# An antibody Fv against an AbrB/MazE/SpoVT family protein

The starting design was an antibody Fv modelled against an AbrB/MazE/SpoVT family DNA-binding domain-containing protein from the TACK group. No binding was measured: every structure and outcome here is a computed prediction.

Target: MREIPVRKVEKTIRIPKDINEKIKALGLKKEIKYMRKELIDCPLYKREVSPIYCLVCPYFLRRIKGVIHCKYDG

Starting design: VH: QVQLKESGPGLVAPSQSLSITCTVSGFSLTDYEVHWVRQPPGKGLEWLGVIDYDGETDYNSALMSRLSINRDNSKSQVFLKLNSLQTDDTAIYYCARLDASGLSGFDYWGQGTLVTVSA VL: DIQMTQSPASLSASVGETVTITCRASENVQKYLAWYQHKQGKSPQLLVYNANNLAEGVPSRFSGSGSGTQFSLKINSLQPEDFGSYYCQHTFAYPMTFGGGTKLEIK

Residues are numbered sequentially along each chain. The Fv sat on a surface rich in lysine and arginine. Heavy-chain E33, D52, D54 and E56 formed salt bridges with target R14, R36, K24 and K33, respectively. Light-chain CDR-L3 lay along the target loop from K11 to R14, while CDR-L1 reached target K11, R47 and E48.

## 1. Light-chain Q30N

Relative to the starting design, light-chain Q30N was predicted to make the Fv a far better binder. Like glutamine, the shorter asparagine in CDR-L1 rested against target R47 and hydrogen-bonded to the backbone of target E48. Heavy-chain D58 lost its hydrogen bond to target T12. These contacts did not explain the gain. The mutation was kept.

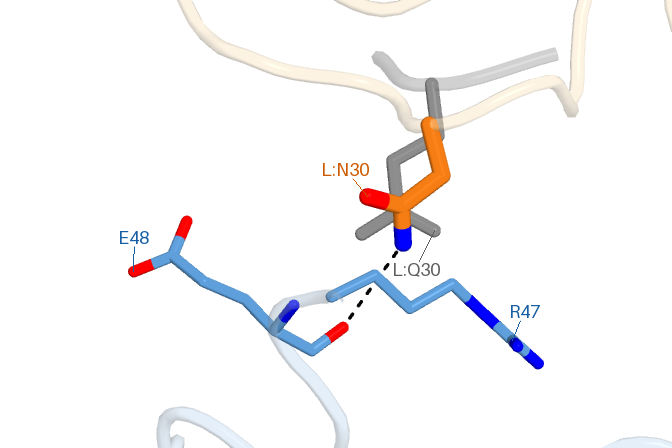
Light-chain Q30N near target R47 and E48, with the old side chain gray, the new one orange and target residues blue. Each close-up shows one of several predicted models, with close polar atoms joined by dashes; some don't hold up in repeat predictions, and the text doesn't count them.

## 2. Heavy-chain E56D

Heavy-chain E56D left predicted binding about the same. In the best design so far, this CDR-H2 glutamate only grazed target K29 and K33. Aspartate formed a salt bridge with K29, but with no evident benefit, and E56 stayed.

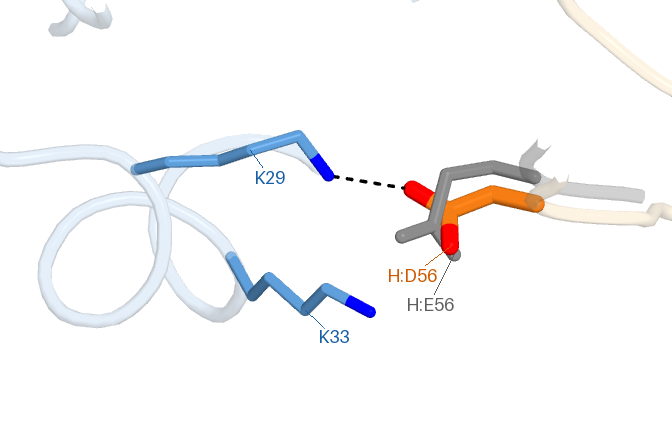
Heavy-chain E56D near target K29 and K33.

## 3. Heavy-chain D54N

With heavy-chain D54N, predicted binding turned sharply downward. The CDR-H2 aspartate had hydrogen-bonded to target N20 and formed salt bridges with target K24 and K29. Asparagine is similar in shape but neutral, so the lost charge was the likely cause, although the variant could not be placed reliably on the target. D54 was retained.

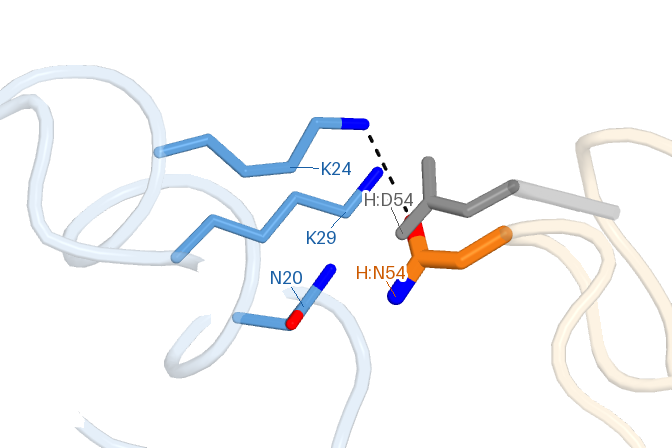
Heavy-chain D54N near target N20, K24 and K29.

## 4. Heavy-chain L98D and A100E

Together, heavy-chain L98D and A100E were predicted to give a better binder than the best design so far. In CDR-H3, L98 had only brushed target R14, whereas D98 formed a salt bridge with it. E100, like the alanine before it, made marginal contact with target K17. Added negative charge plausibly suited this basic surface, and both mutations were carried forward.

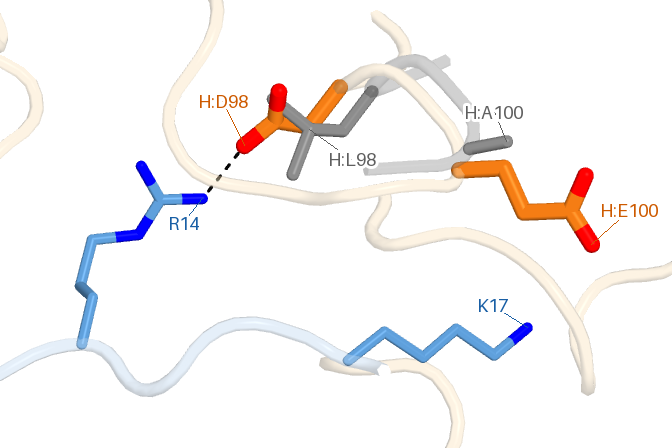
Heavy-chain L98D and A100E near target R14 and K17.

## 5. Heavy-chain E100G

In this Fv, heavy-chain E100G did not appreciably alter predicted binding. Glycine gave up the glutamate's faint contact with target K17. That the side chain could go suggested that heavy-chain D98 had supplied most of the preceding gain. E100 remained.

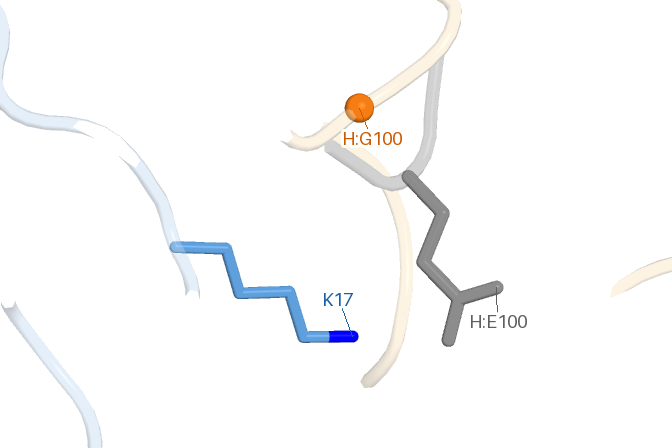
Heavy-chain E100G near target K17.

## 6. Light-chain F92Y and A93S

Light-chain F92Y and A93S sent predicted binding steeply down. In CDR-L3, F92 had nestled against target I13 and L39. Tyrosine kept I13 and the backbone hydrogen bond to target R14, but lost L39. S93 touched target K11 and I13 as alanine had, while light-chain N30 lost its bond to target E48. New hydroxyls may have suited this nonpolar patch poorly, but their effects could not be separated. Neither mutation was kept.

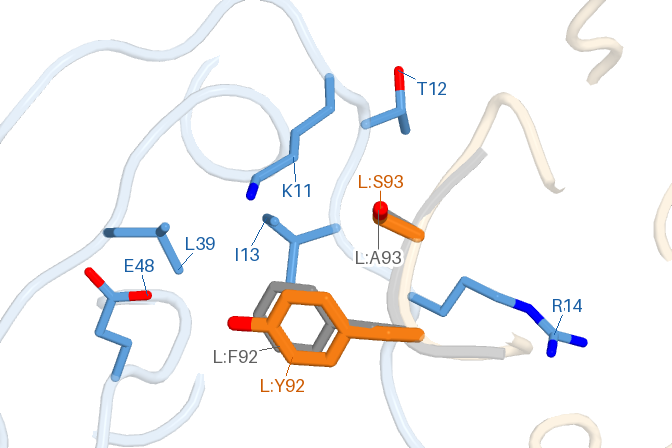
Light-chain F92Y and A93S near target K11, I13, R14 and L39.

## 7. Heavy-chain L103E

Heavy-chain L103E was predicted to make the Fv a much poorer binder. The CDR-H3 leucine had lain against target R14 and P16, while glutamate found no lasting partner. Contacts also shifted in CDR-H2, where D54 lost its hydrogen bond to target N20. Even beside an arginine, this position apparently needed nonpolar surface more than charge. L103 stayed.

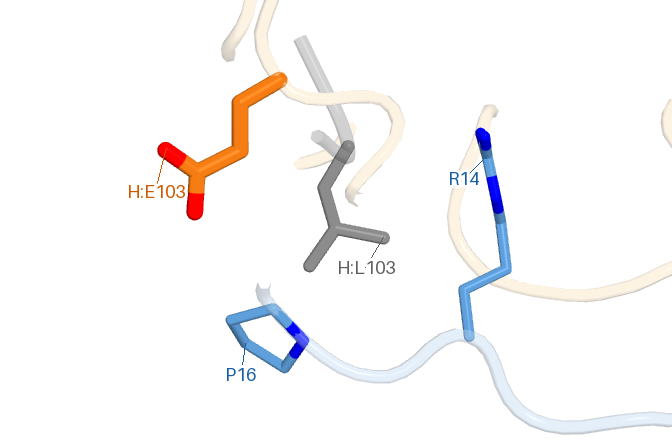
Heavy-chain L103E near target R14 and P16.

## 8. Heavy-chain D54S and S101A

Heavy-chain D54S with S101A greatly reduced predicted binding. S54 held none of the aspartate's contacts with target N20, K24 and K29. In CDR-H3, A101 lost the backbone hydrogen bond to target K17 and only skimmed P16 and K17. The result matched the earlier loss of charge at position 54, though S101A may have contributed. Both were discarded.

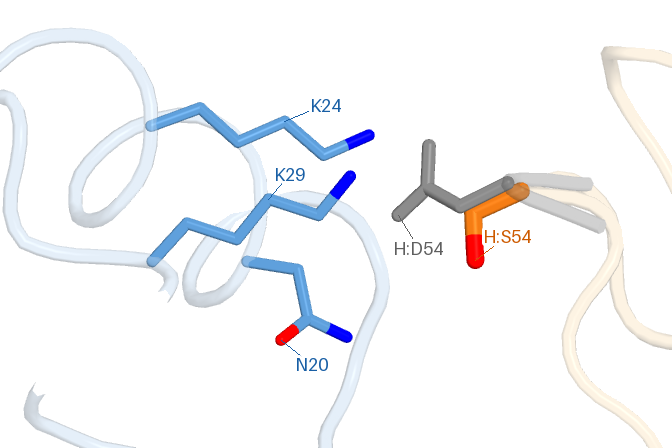
Heavy-chain D54S near target N20, K24 and K29.

## 9. Light-chain K31N

With light-chain K31N, predicted binding moved upward. The CDR-L1 lysine had made no stable contact, whereas asparagine hydrogen-bonded to target R47. The gain may have come from that bond, from removing a positive charge near an arginine, or both. This variant became the best design so far.

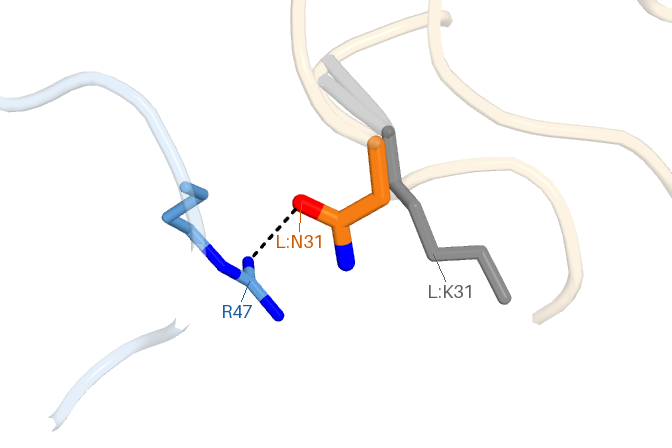
Light-chain K31N near target R47.

## 10. Light-chain E27N and A93P

Light-chain E27N and A93P together gave a far poorer predicted binder, with no dependable placement on the target. E27 had formed a salt bridge with target K11, and A93 had fitted against target K11 and I13. Either losing the charge or constraining CDR-L3 with proline could have been responsible. Neither mutation was retained.

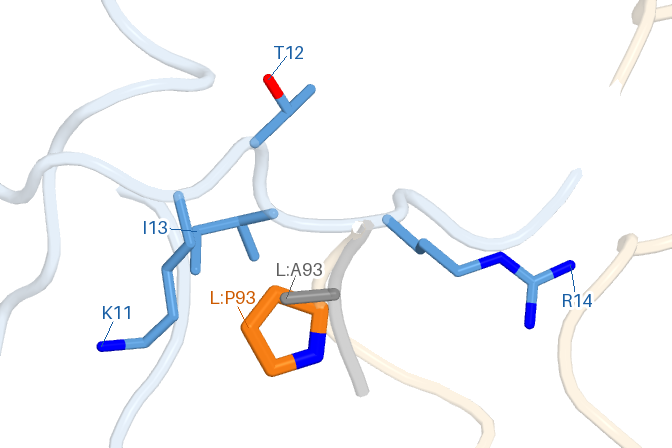
Light-chain A93P, laid onto the earlier design's pose, near target K11, T12, I13 and R14.

## 11. Heavy-chain E56D

In the updated Fv, heavy-chain E56D again made no real difference to predicted binding. This time a salt bridge with target K33 was exchanged for one with target K29. Either acid seemed able to find a lysine, and E56 stayed.

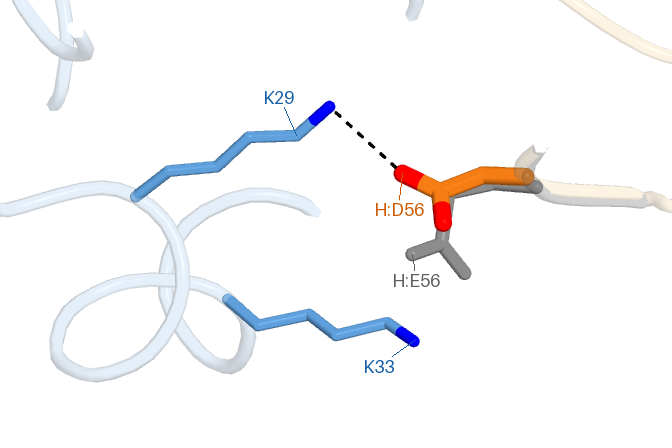
Heavy-chain E56D near target K29 and K33.

## 12. Light-chain Y94P

Predicted binding fell steeply with light-chain Y94P. The CDR-L3 tyrosine had lain against target T12 and R14, with a backbone-to-backbone hydrogen bond to T12. Proline lacks both the aromatic ring and a backbone NH, so it may have disrupted packing and pairing alike, but the variant's position was too uncertain to tell. Y94 was retained.

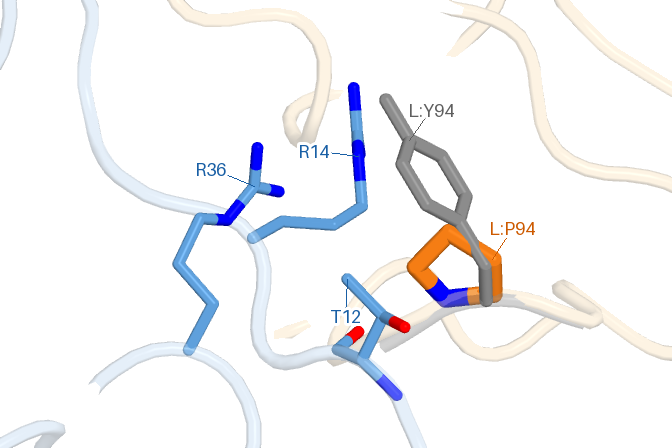
Light-chain Y94P, laid onto the earlier design's pose, near target T12, R14 and R36.

## 13. Light-chain F92L

Against the best design so far, light-chain F92L was predicted to yield a much poorer binder. Leucine preserved the backbone bond to target R14 but lost the ring's contacts with target I13 and L39. Farther away, heavy-chain D52 gained a salt bridge with target R36, while heavy-chain D54 lost its bond to target N20. A smaller hydrophobic side chain apparently could not span the patch, and F92 stayed.

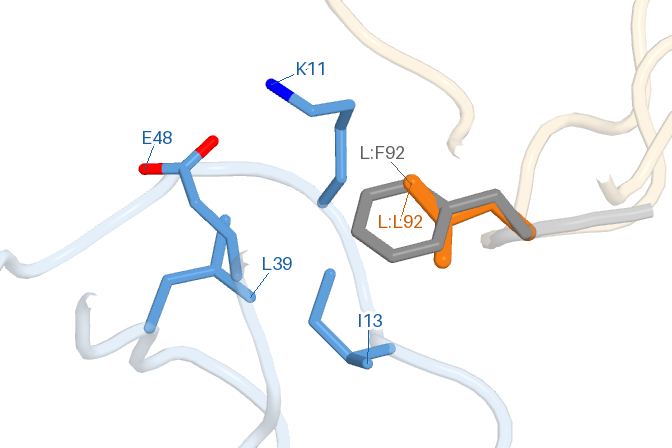
Light-chain F92L near target K11, I13, L39 and E48.

## 14. Heavy-chain D54N

In this Fv, heavy-chain D54N reduced predicted binding, though less severely than before. Asparagine only grazed target K24 and K29, without the salt bridges or the hydrogen bond to target N20. Attraction to the lysines seemed to outweigh any repulsion from nearby target E21, and D54 was kept.

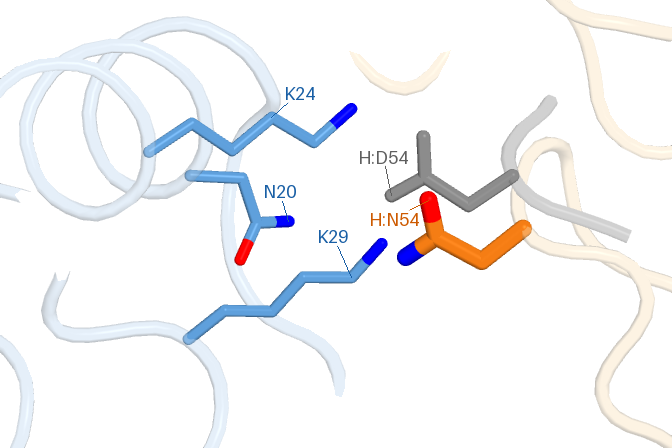
Heavy-chain D54N near target N20, K24 and K29.

## 15. Light-chain F92E

Light-chain F92E drove predicted binding far downward. Glutamate formed a salt bridge with target K11, and light-chain Y94 gained a hydrogen bond to target R14. However, the packing against target I13 and L39 disappeared, as did the backbone bond from position 92 to R14. The new polar contacts apparently could not replace these, so F92 remained.

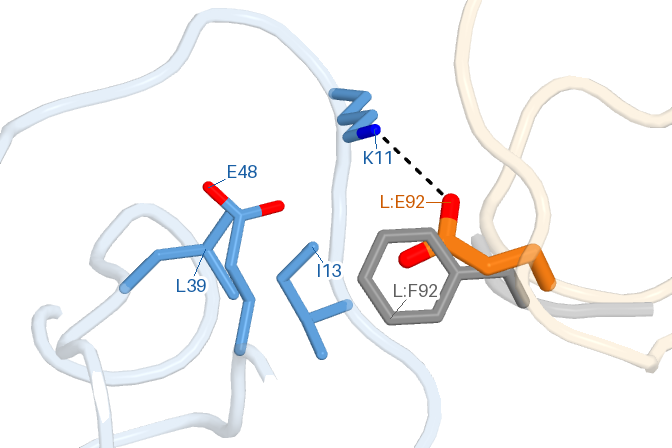
Light-chain F92E near target K11, I13, L39 and E48.

## 16. Heavy-chain D31E

Heavy-chain D31E was predicted to give an equivalent binder. This CDR-H1 position hydrogen-bonded to target K17 through its backbone both before and after, which probably made side-chain length unimportant. D31 stayed.

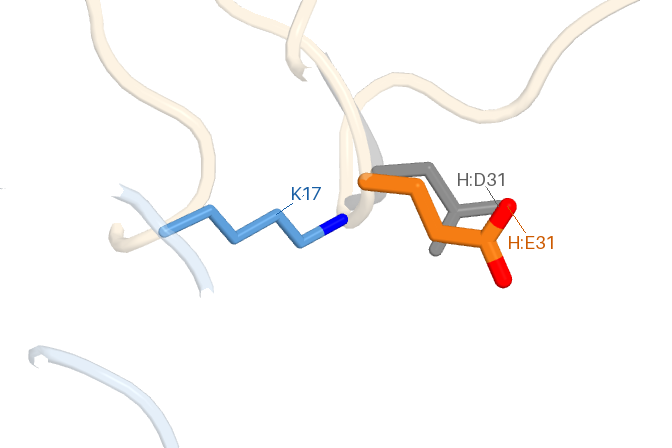
Heavy-chain D31E near target K17.

## 17. Light-chain Y94W and M96A

Light-chain Y94W with M96A lowered predicted binding. Tryptophan kept the tyrosine's backbone bond to target T12 and its packing against T12 and R14, but alanine lost the methionine's contact with target R14. That loss was a plausible cause, although a cost from the larger ring could not be excluded. Neither mutation was kept.

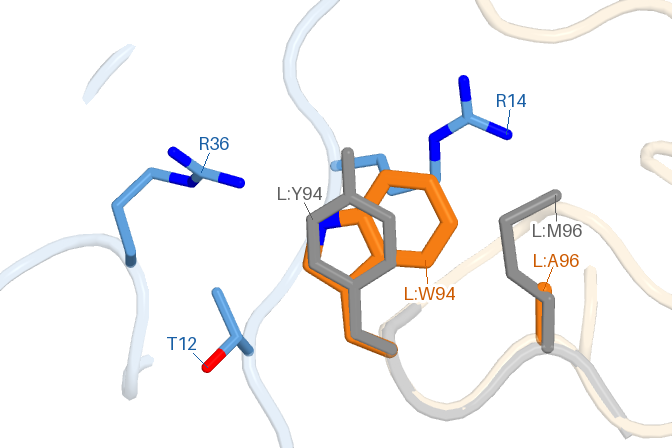
Light-chain Y94W and M96A near target T12, R14 and R36.

## 18. Heavy-chain S101T

With heavy-chain S101T, predicted binding stayed level. Threonine lost the backbone hydrogen bond to target K17 and only brushed target P16 and K17. That bond thus seemed dispensable, which pointed toward D54S as the more damaging mutation in variant 8. S101 remained.

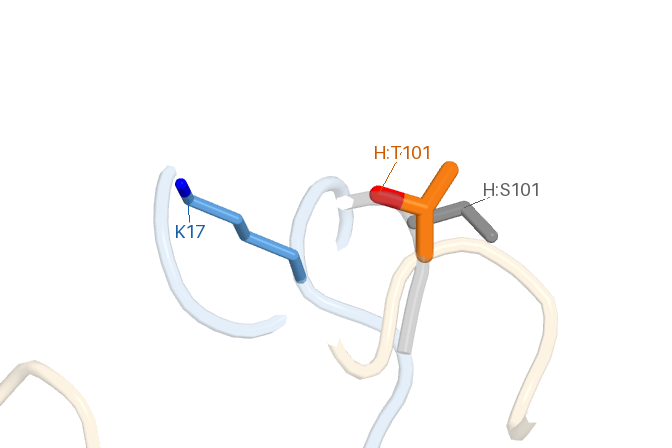
Heavy-chain S101T near target K17.

## The final design and what the target wants

The best design overall was variant 9, carrying light-chain Q30N and K31N and heavy-chain L98D and A100E. It was predicted to bind far better than the starting design, with a confidently modelled interface.

Final design: VH: QVQLKESGPGLVAPSQSLSITCTVSGFSLTDYEVHWVRQPPGKGLEWLGVIDYDGETDYNSALMSRLSINRDNSKSQVFLKLNSLQTDDTAIYYCARDDESGLSGFDYWGQGTLVTVSA VL: DIQMTQSPASLSASVGETVTITCRASENVNNYLAWYQHKQGKSPQLLVYNANNLAEGVPSRFSGSGSGTQFSLKINSLQPEDFGSYYCQHTFAYPMTFGGGTKLEIK

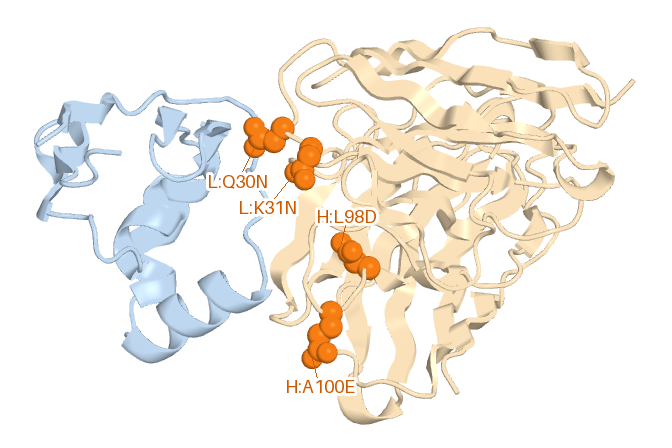
The final complex, with the target pale blue, the binder pale orange and side chains that differ from the start as orange spheres.

The predictions favored acids placed where they could pair with the target's basic residues: heavy-chain D54 between target K24 and K29, and heavy-chain D98 joining E33 at target R14. Near target R47 and E48, they favored short, neutral amides at light-chain positions 30 and 31.

The target loop from K11 to P16 also called for nonpolar contact and backbone pairing. The preferred residues were light-chain F92 against target I13 and L39, light-chain Y94 along target T12, heavy-chain L103 over target R14 and P16, and probably light-chain M96 beside R14. Heavy-chain positions 31, 56, 100 and 101 tolerated the single mutations tried.

The predictions argued against neutralizing heavy-chain D54, shrinking light-chain F92 or putting proline at light-chain position 94. Basic as this target is, they also disfavored acids at light-chain position 92 and heavy-chain position 103, where the charge came at the cost of hydrophobic packing.